# Antibody substitutions at the ThiS interface

The target is the bacterial sulfur carrier protein ThiS: MISITVNEKPIRIEKNTNVLQLLEKLQTPQNGIAVALNNTIITKDFWKYEILDENDSLLIIQATQGG

The starting antibody Fv, numbered sequentially along each chain: VH: EVQLVQSGAEVKKPGSSVKVSCKASGGSFSKYAISWVRQAPGQGLEWMGVILPIYDFTNYAQKFQGRVTITADESTSTAYMELSSLRSEDTAVYYCARTQAKNLFTYFGYWGQGTLVTVSS VL: NFMLTQPHSVSESPGKTVTISCTRSSGSIGSGSVQWYQQRPGSAPTTVIYENSKRFSGVPDRFSGSIDSSSNSASLTISGLKTEDEADYYCQSVSIFSASWVFGGGTKLTVL

Modelled complex:
Amino acid sequence: MISITVNEKPIRIEKNTNVLQLLEKLQTPQNGIAVALNNTIITKDFWKYEILDENDSLLIIQATQGG
Amino acid sequence: EVQLVQSGAEVKKPGSSVKVSCKASGGSFSKYAISWVRQAPGQGLEWMGVILPIYDFTNYAQKFQGRVTITADESTSTAYMELSSLRSEDTAVYYCARTQAKNLFTYFGYWGQGTLVTVSS
Amino acid sequence: NFMLTQPHSVSESPGKTVTISCTRSSGSIGSGSVQWYQQRPGSAPTTVIYENSKRFSGVPDRFSGSIDSSSNSASLTISGLKTEDEADYYCQSVSIFSASWVFGGGTKLTVL
């Protein structure tokens, strides 16, 4: 288990979880969001390559949407 | 503690290829990205490409696309960079660098000692 | 892709403050974290600043990093300048669009 923050809230997750797996476990809608990991925006194509590590900071942001 | 040890200096003729190795010790290997960065004499740092072994992900700088191949051997914890069709302007010190954390898009926490490749006729 | 532009050289006297700029040519400076590396002659680079403003372990607090969205740039500031700070400094960021790492051209810091 490792400790990370998601939107500044601490959670514990399994070691070697990637961003895509985390979003699935949190049941976060994958469309219409932006994801930043440690101050770097990670596009959807790369979520599966981003392995989370101890004390990582993940920010999940609702993307601005037009009408 | 992670340590990256690179293969020794090489002297190559134009048109040939070079393959530089980078052996990682201390800790797991396959979950960390390894990049190759070169530095020509008196010049700056130039990123060449990256490998993330666990997902078999590679990507190369456009300048080197078609000439560079980056591979990894998990059983020996060794990454390789092969540069083909060498020219005199490829004379440089070649560094391997590993991320500090398992994140892909992050900073290089560990650097190899560098490998001088000299391309001359 | 984008470029990171640094001054070729900067110089300043011991005890003073120097700022090294790093300007991104396209896309937002804030979209990828900015790192700063120090390189002394004959040595591999070492990390000074990561994630825009965090100091790497063992780096004195007189080194600081920041980003400025209005000028689309990052800055490395070294206060209380010491002769041992004389080195080449490189900024680095990532292109999220092309999955590539980008270094600035480097800045030679001379301490007179």

All structures and outcomes here come from comparing computed models, not from measurements.

## 1. Heavy-chain L52D

What does heavy-chain L52D do in CDR-H2? The modelled interaction gets much weaker. Leucine rests against target Y49, whereas the mutant cannot be placed reliably. Aspartate probably offers the ring too little nonpolar surface, and its charge is costly to bury.

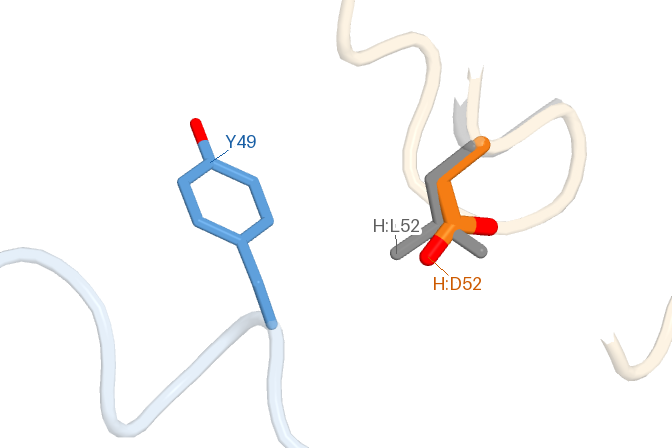
Heavy-chain L52D near target Y49, overlaid on the parent's pose, with the old side chain gray, the new one orange and target residues blue. The close-ups each come from a single predicted structure, whose polar contacts are dashed; the discussion ignores those that don't recur across predictions.

## 2. Heavy-chain N103Y + F105Y, light-chain S31F + E51P

How does heavy-chain N103Y + F105Y fare with light-chain S31F + E51P? The calculation strongly disfavors it. In the parent sequence, heavy-chain N103 hydrogen-bonds to target N38, D56 and the I51 backbone, while heavy-chain F105 touches target I42 and F46. Tyrosines may crowd these sites, but without a dependable pose, the light-chain changes beside target I41 and N38 remain suspects too.

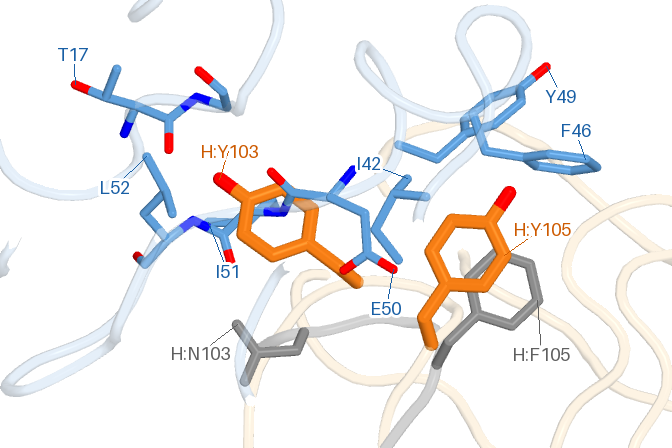
Heavy-chain N103Y + F105Y on the parent's pose, with target I42, F46, E50 and I51.

## 3. Light-chain S33G

What follows from light-chain S33G in CDR-L1? The mutant is a far poorer predicted binder, with no trustworthy pose. Serine hydrogen-bonds to target T40 through both backbone and side chain. Glycine removes the hydroxyl and, perhaps more importantly, may loosen the loop that presents that backbone.

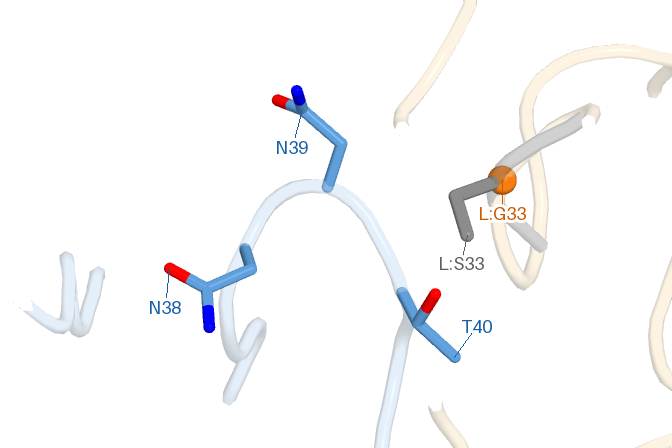
Light-chain S33G on the parent's pose, with target N38, N39 and T40.

## 4. Heavy-chain K102P + L104S

How does CDR-H3 respond to heavy-chain K102P + L104S? The pair is far inferior by the score. The parent's lysine hydrogen-bonds to target N16, and backbone bonds link heavy-chain K102 and L104 with target D53 and E50, respectively. Proline lacks an amide hydrogen and could disrupt this arrangement, though the mutant's placement is uncertain and serine may contribute.

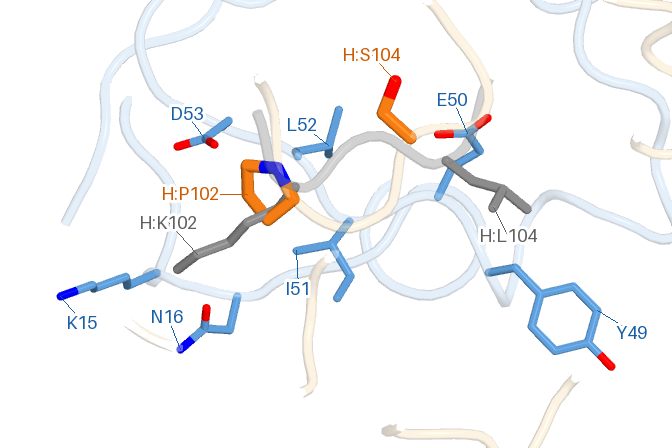
Heavy-chain K102P + L104S on the parent's pose, with target N16, E50, I51 and D53.

## 5. Light-chain S31L

What about light-chain S31L in CDR-L1? The modelled interaction gets stronger, and this mutant becomes the parent sequence. The backbone hydrogen bond with target I41 persists, and light-chain F97 now meets target T43. Leucine gains no contact itself, so it may act indirectly by settling the neighboring loops.

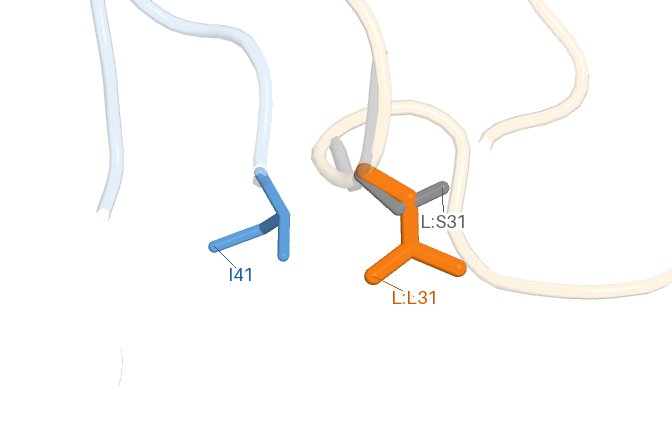
Light-chain S31L beside target I41.

## 6. Heavy-chain Y55F + A101F, light-chain S33N + I96L

Where does heavy-chain Y55F + A101F with light-chain S33N + I96L rank? It is much inferior by the score and has no reliable pose. Heavy-chain Y55F removes the hydroxyl available to bond with target N18, and A101F puts a nonpolar ring near target D53. The light-chain substitutions alter residues touching target N39, T40, I41 and T43. Any of these could matter.

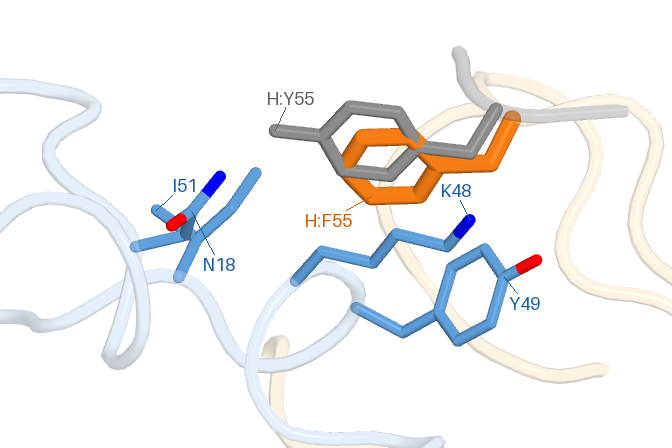
Heavy-chain Y55F with target N18, Y49 and I51.

## 7. Heavy-chain F57I, light-chain F97Q

What happens when heavy-chain F57I accompanies light-chain F97Q? Predicted binding weakens sharply, leaving the pose unresolved. The heavy-chain ring lies against target F46 and Y49, and the light-chain ring against target T43. Losing these broad surfaces plausibly costs packing, although the two effects cannot be separated.

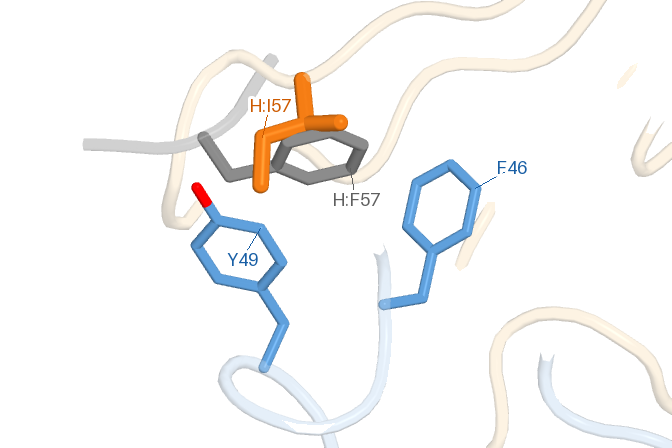
Heavy-chain F57I with target F46 and Y49.

## 8. Heavy-chain K102R, light-chain S33N

How does heavy-chain K102R with light-chain S33N compare? It scores about level, so the parent sequence stays. Arginine keeps lysine's contacts and adds a salt bridge to target D53, but approaches the like charge of target K15. Asparagine bonds to target T40 and the N38 backbone while giving up N39, and light-chain E51 loses its contact with target N38. Gains and losses may cancel. The tolerance of S33N here suggests that it does not explain mutant 6 alone.

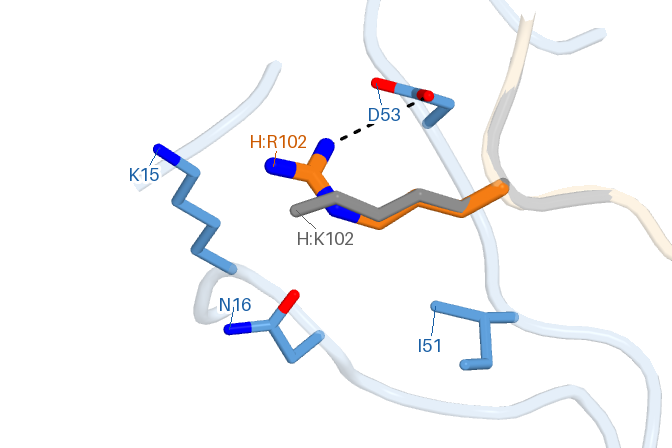
Heavy-chain K102R with target K15, N16, I51 and D53.

## 9. Heavy-chain F105I, light-chain S33H

What comes of heavy-chain F105I with light-chain S33H? This mutant is heavily disfavored by the calculation, and no convincing pose emerges. Isoleucine may not cover target I42 and F46 as phenylalanine does, or histidine may be too bulky for serine's place beside target N39 and T40.

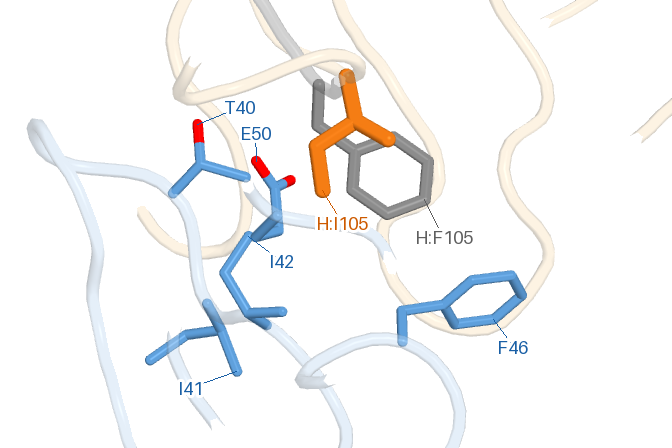
Heavy-chain F105I on the parent's pose, with target I42, F46 and E50.

## 10. Heavy-chain K31W + L52W + F57L + F105R

What does heavy-chain K31W + L52W + F57L + F105R yield? It gives a much poorer predicted binder of uncertain placement. Together, the original residues cover target N16, I42, F46, Y49 and I51. Arginine seems ill suited to the nonpolar I42 and F46, and the tryptophans may not fit, but no single cause is isolated.

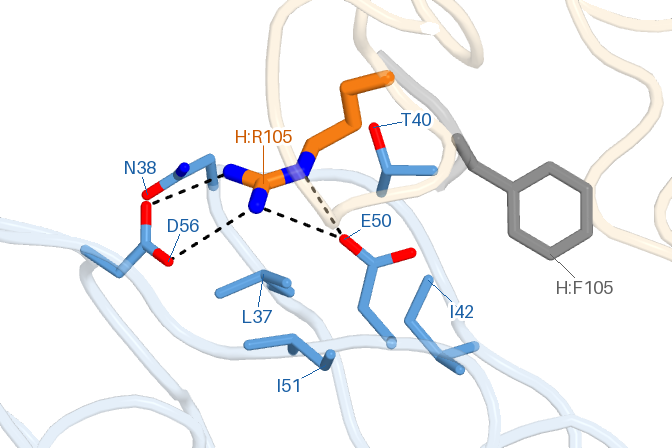
Heavy-chain F105R with target L37, T40, I42, E50 and D56.

## 11. Heavy-chain A101R, light-chain G32S + E51L + A99M

How does heavy-chain A101R fare with light-chain G32S + E51L + A99M? The calculation favors it, and all four substitutions enter the parent sequence. Where alanine touches target D53, arginine instead forms a salt bridge with D56 and a hydrogen bond to the E54 backbone, a plausible match for this acidic stretch.

Light-chain S32 rests on target T40, which glycine only grazes. Light-chain L51 and M99 retain contact with target N38 and F46, respectively, while light-chain S33 loses its packing against target N39 and its side-chain bond to T40. A net gain need not mean that every substitution helps.

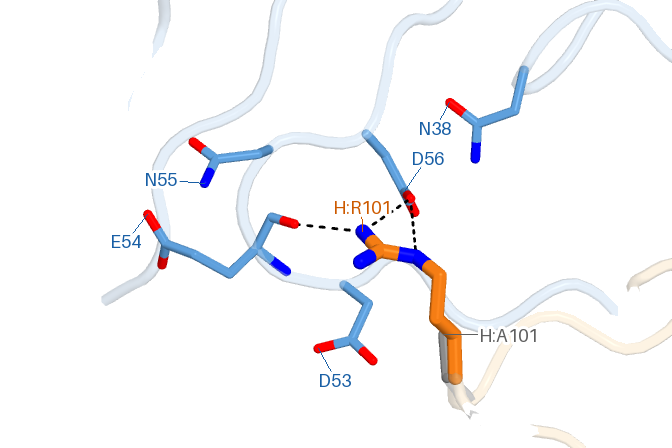
Heavy-chain A101R with target D53, E54 and D56.

## 12. Heavy-chain K31R

What does heavy-chain K31R do in CDR-H1? The modelled interaction is essentially unchanged, and lysine is retained. Both long, positive side chains lie against target N16 and I51, and arginine finds no additional partner.

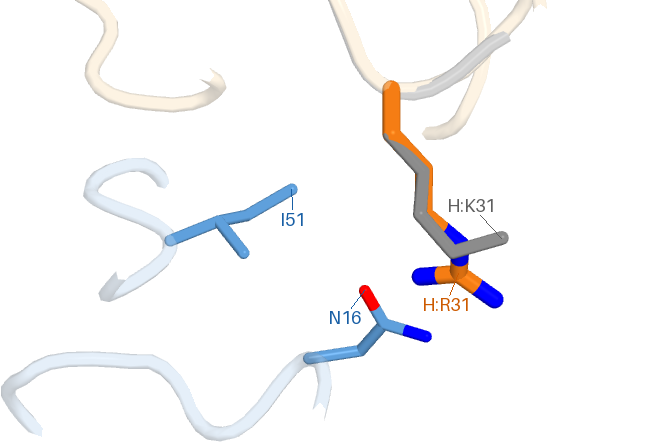
Heavy-chain K31R beside target N16 and I51.

## 13. Heavy-chain K31R + R101K + N103R + L104S

And heavy-chain K31R + R101K + N103R + L104S? Predicted binding becomes far weaker, with no dependable pose. Since K31R alone is neutral, suspicion falls on CDR-H3. Arginine may overfill asparagine's site among target L37, N38 and D56, and lysine may not reproduce the bonds to target E54 and D56. L104S also appears in mutant 4, but never alone.

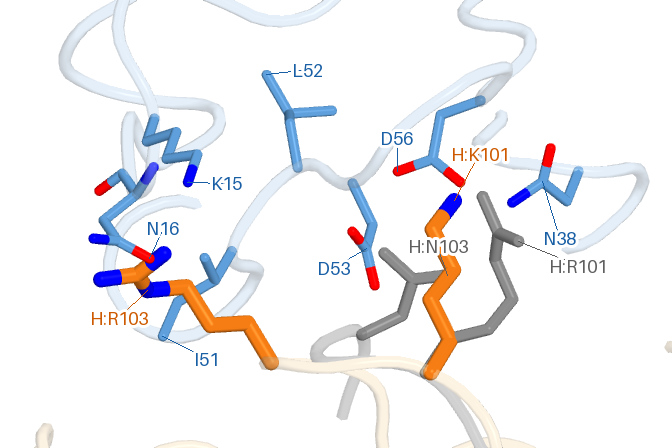
Heavy-chain N103R + R101K on the parent's pose, with target N38, I51, D53 and D56.

## 14. Light-chain L51E + M99A

What follows when light-chain L51E + M99A restores two starting residues? The mutant is superior by the score and becomes the parent sequence. These positions still touch target N38 and F46, so their own contacts explain little. Elsewhere, light-chain S33 regains its bond to target T40, heavy-chain F105 reaches that same threonine, and light-chain I96 meets target T43. The gain in mutant 11 therefore probably comes from heavy-chain A101R, light-chain G32S or both.

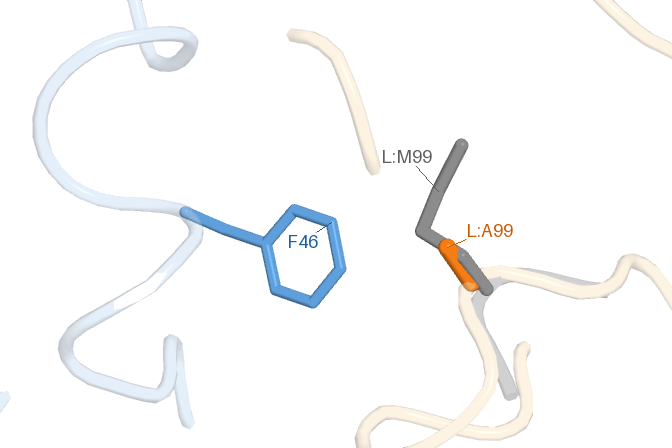
Light-chain M99A beside target F46.

## 15. Light-chain I96K

How does CDR-L3 respond to light-chain I96K? The mutant is a poorer predicted binder and is set aside. Lysine keeps isoleucine's contact with target I41 but loses T43. Light-chain L31 now touches target I41, yet heavy-chain F105 and light-chain S32 both lose target T40. A branched, nonpolar side chain seems to fit here better than a flexible, charged one.

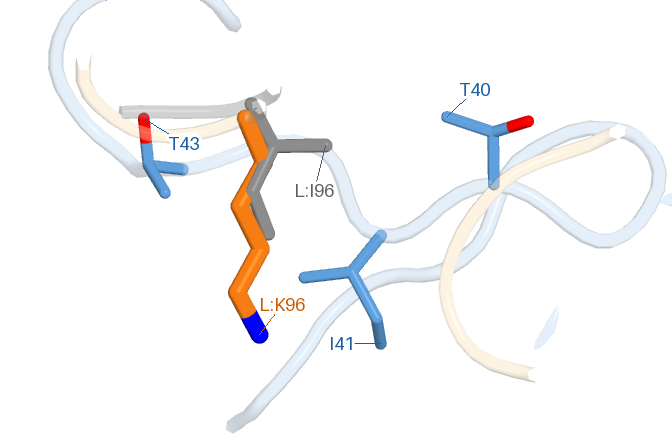
Light-chain I96K with target T40, I41 and T43.

## What does ThiS want from a binder?

The best design is mutant 14, a far better predicted binder than the start, with a confidently modelled interface. It carries heavy-chain A101R and light-chain S31L + G32S: VH: EVQLVQSGAEVKKPGSSVKVSCKASGGSFSKYAISWVRQAPGQGLEWMGVILPIYDFTNYAQKFQGRVTITADESTSTAYMELSSLRSEDTAVYYCARTQRKNLFTYFGYWGQGTLVTVSS VL: NFMLTQPHSVSESPGKTVTISCTRSSGSIGLSSVQWYQQRPGSAPTTVIYENSKRFSGVPDRFSGSIDSSSNSASLTISGLKTEDEADYYCQSVSIFSASWVFGGGTKLTVL

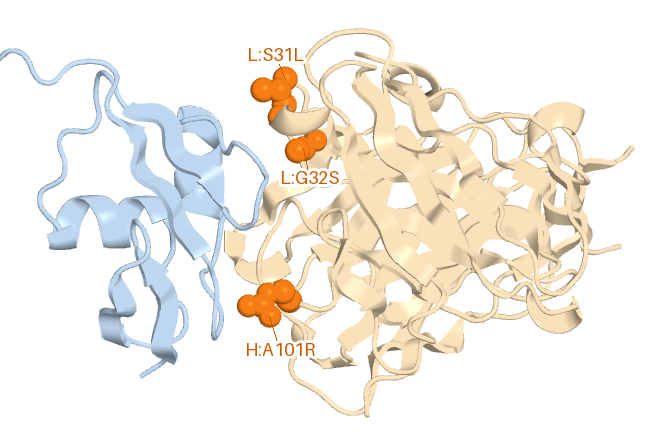
The final complex, with the target pale blue, the binder pale orange and side chains that differ from the start as orange spheres.

On the heavy chain, the predictions favor nonpolar L52 and aromatic Y55, F57 and F105 over the target's I42, F46, Y49 and I51 surface. They also favor designs with a compact hydrogen-bonding residue at heavy-chain 103 and positive side chains at 101 and 102, facing target D56 and D53. Of these positions, only 52 is tested alone. Heavy-chain 31 accepts lysine or arginine.

On the light chain, they favor L31, S32 and S33 along target N39 to I41, nonpolar I96 and F97 near target T43, and E51 with A99 over the leucine and methionine pair.

The clearest predicted liabilities are aspartate at heavy-chain 52, glycine at light-chain 33 and, less severely, lysine at light-chain 96. The combined mutants also counsel against replacing the interface phenylalanines, enlarging heavy-chain N103 or placing proline at heavy-chain 102.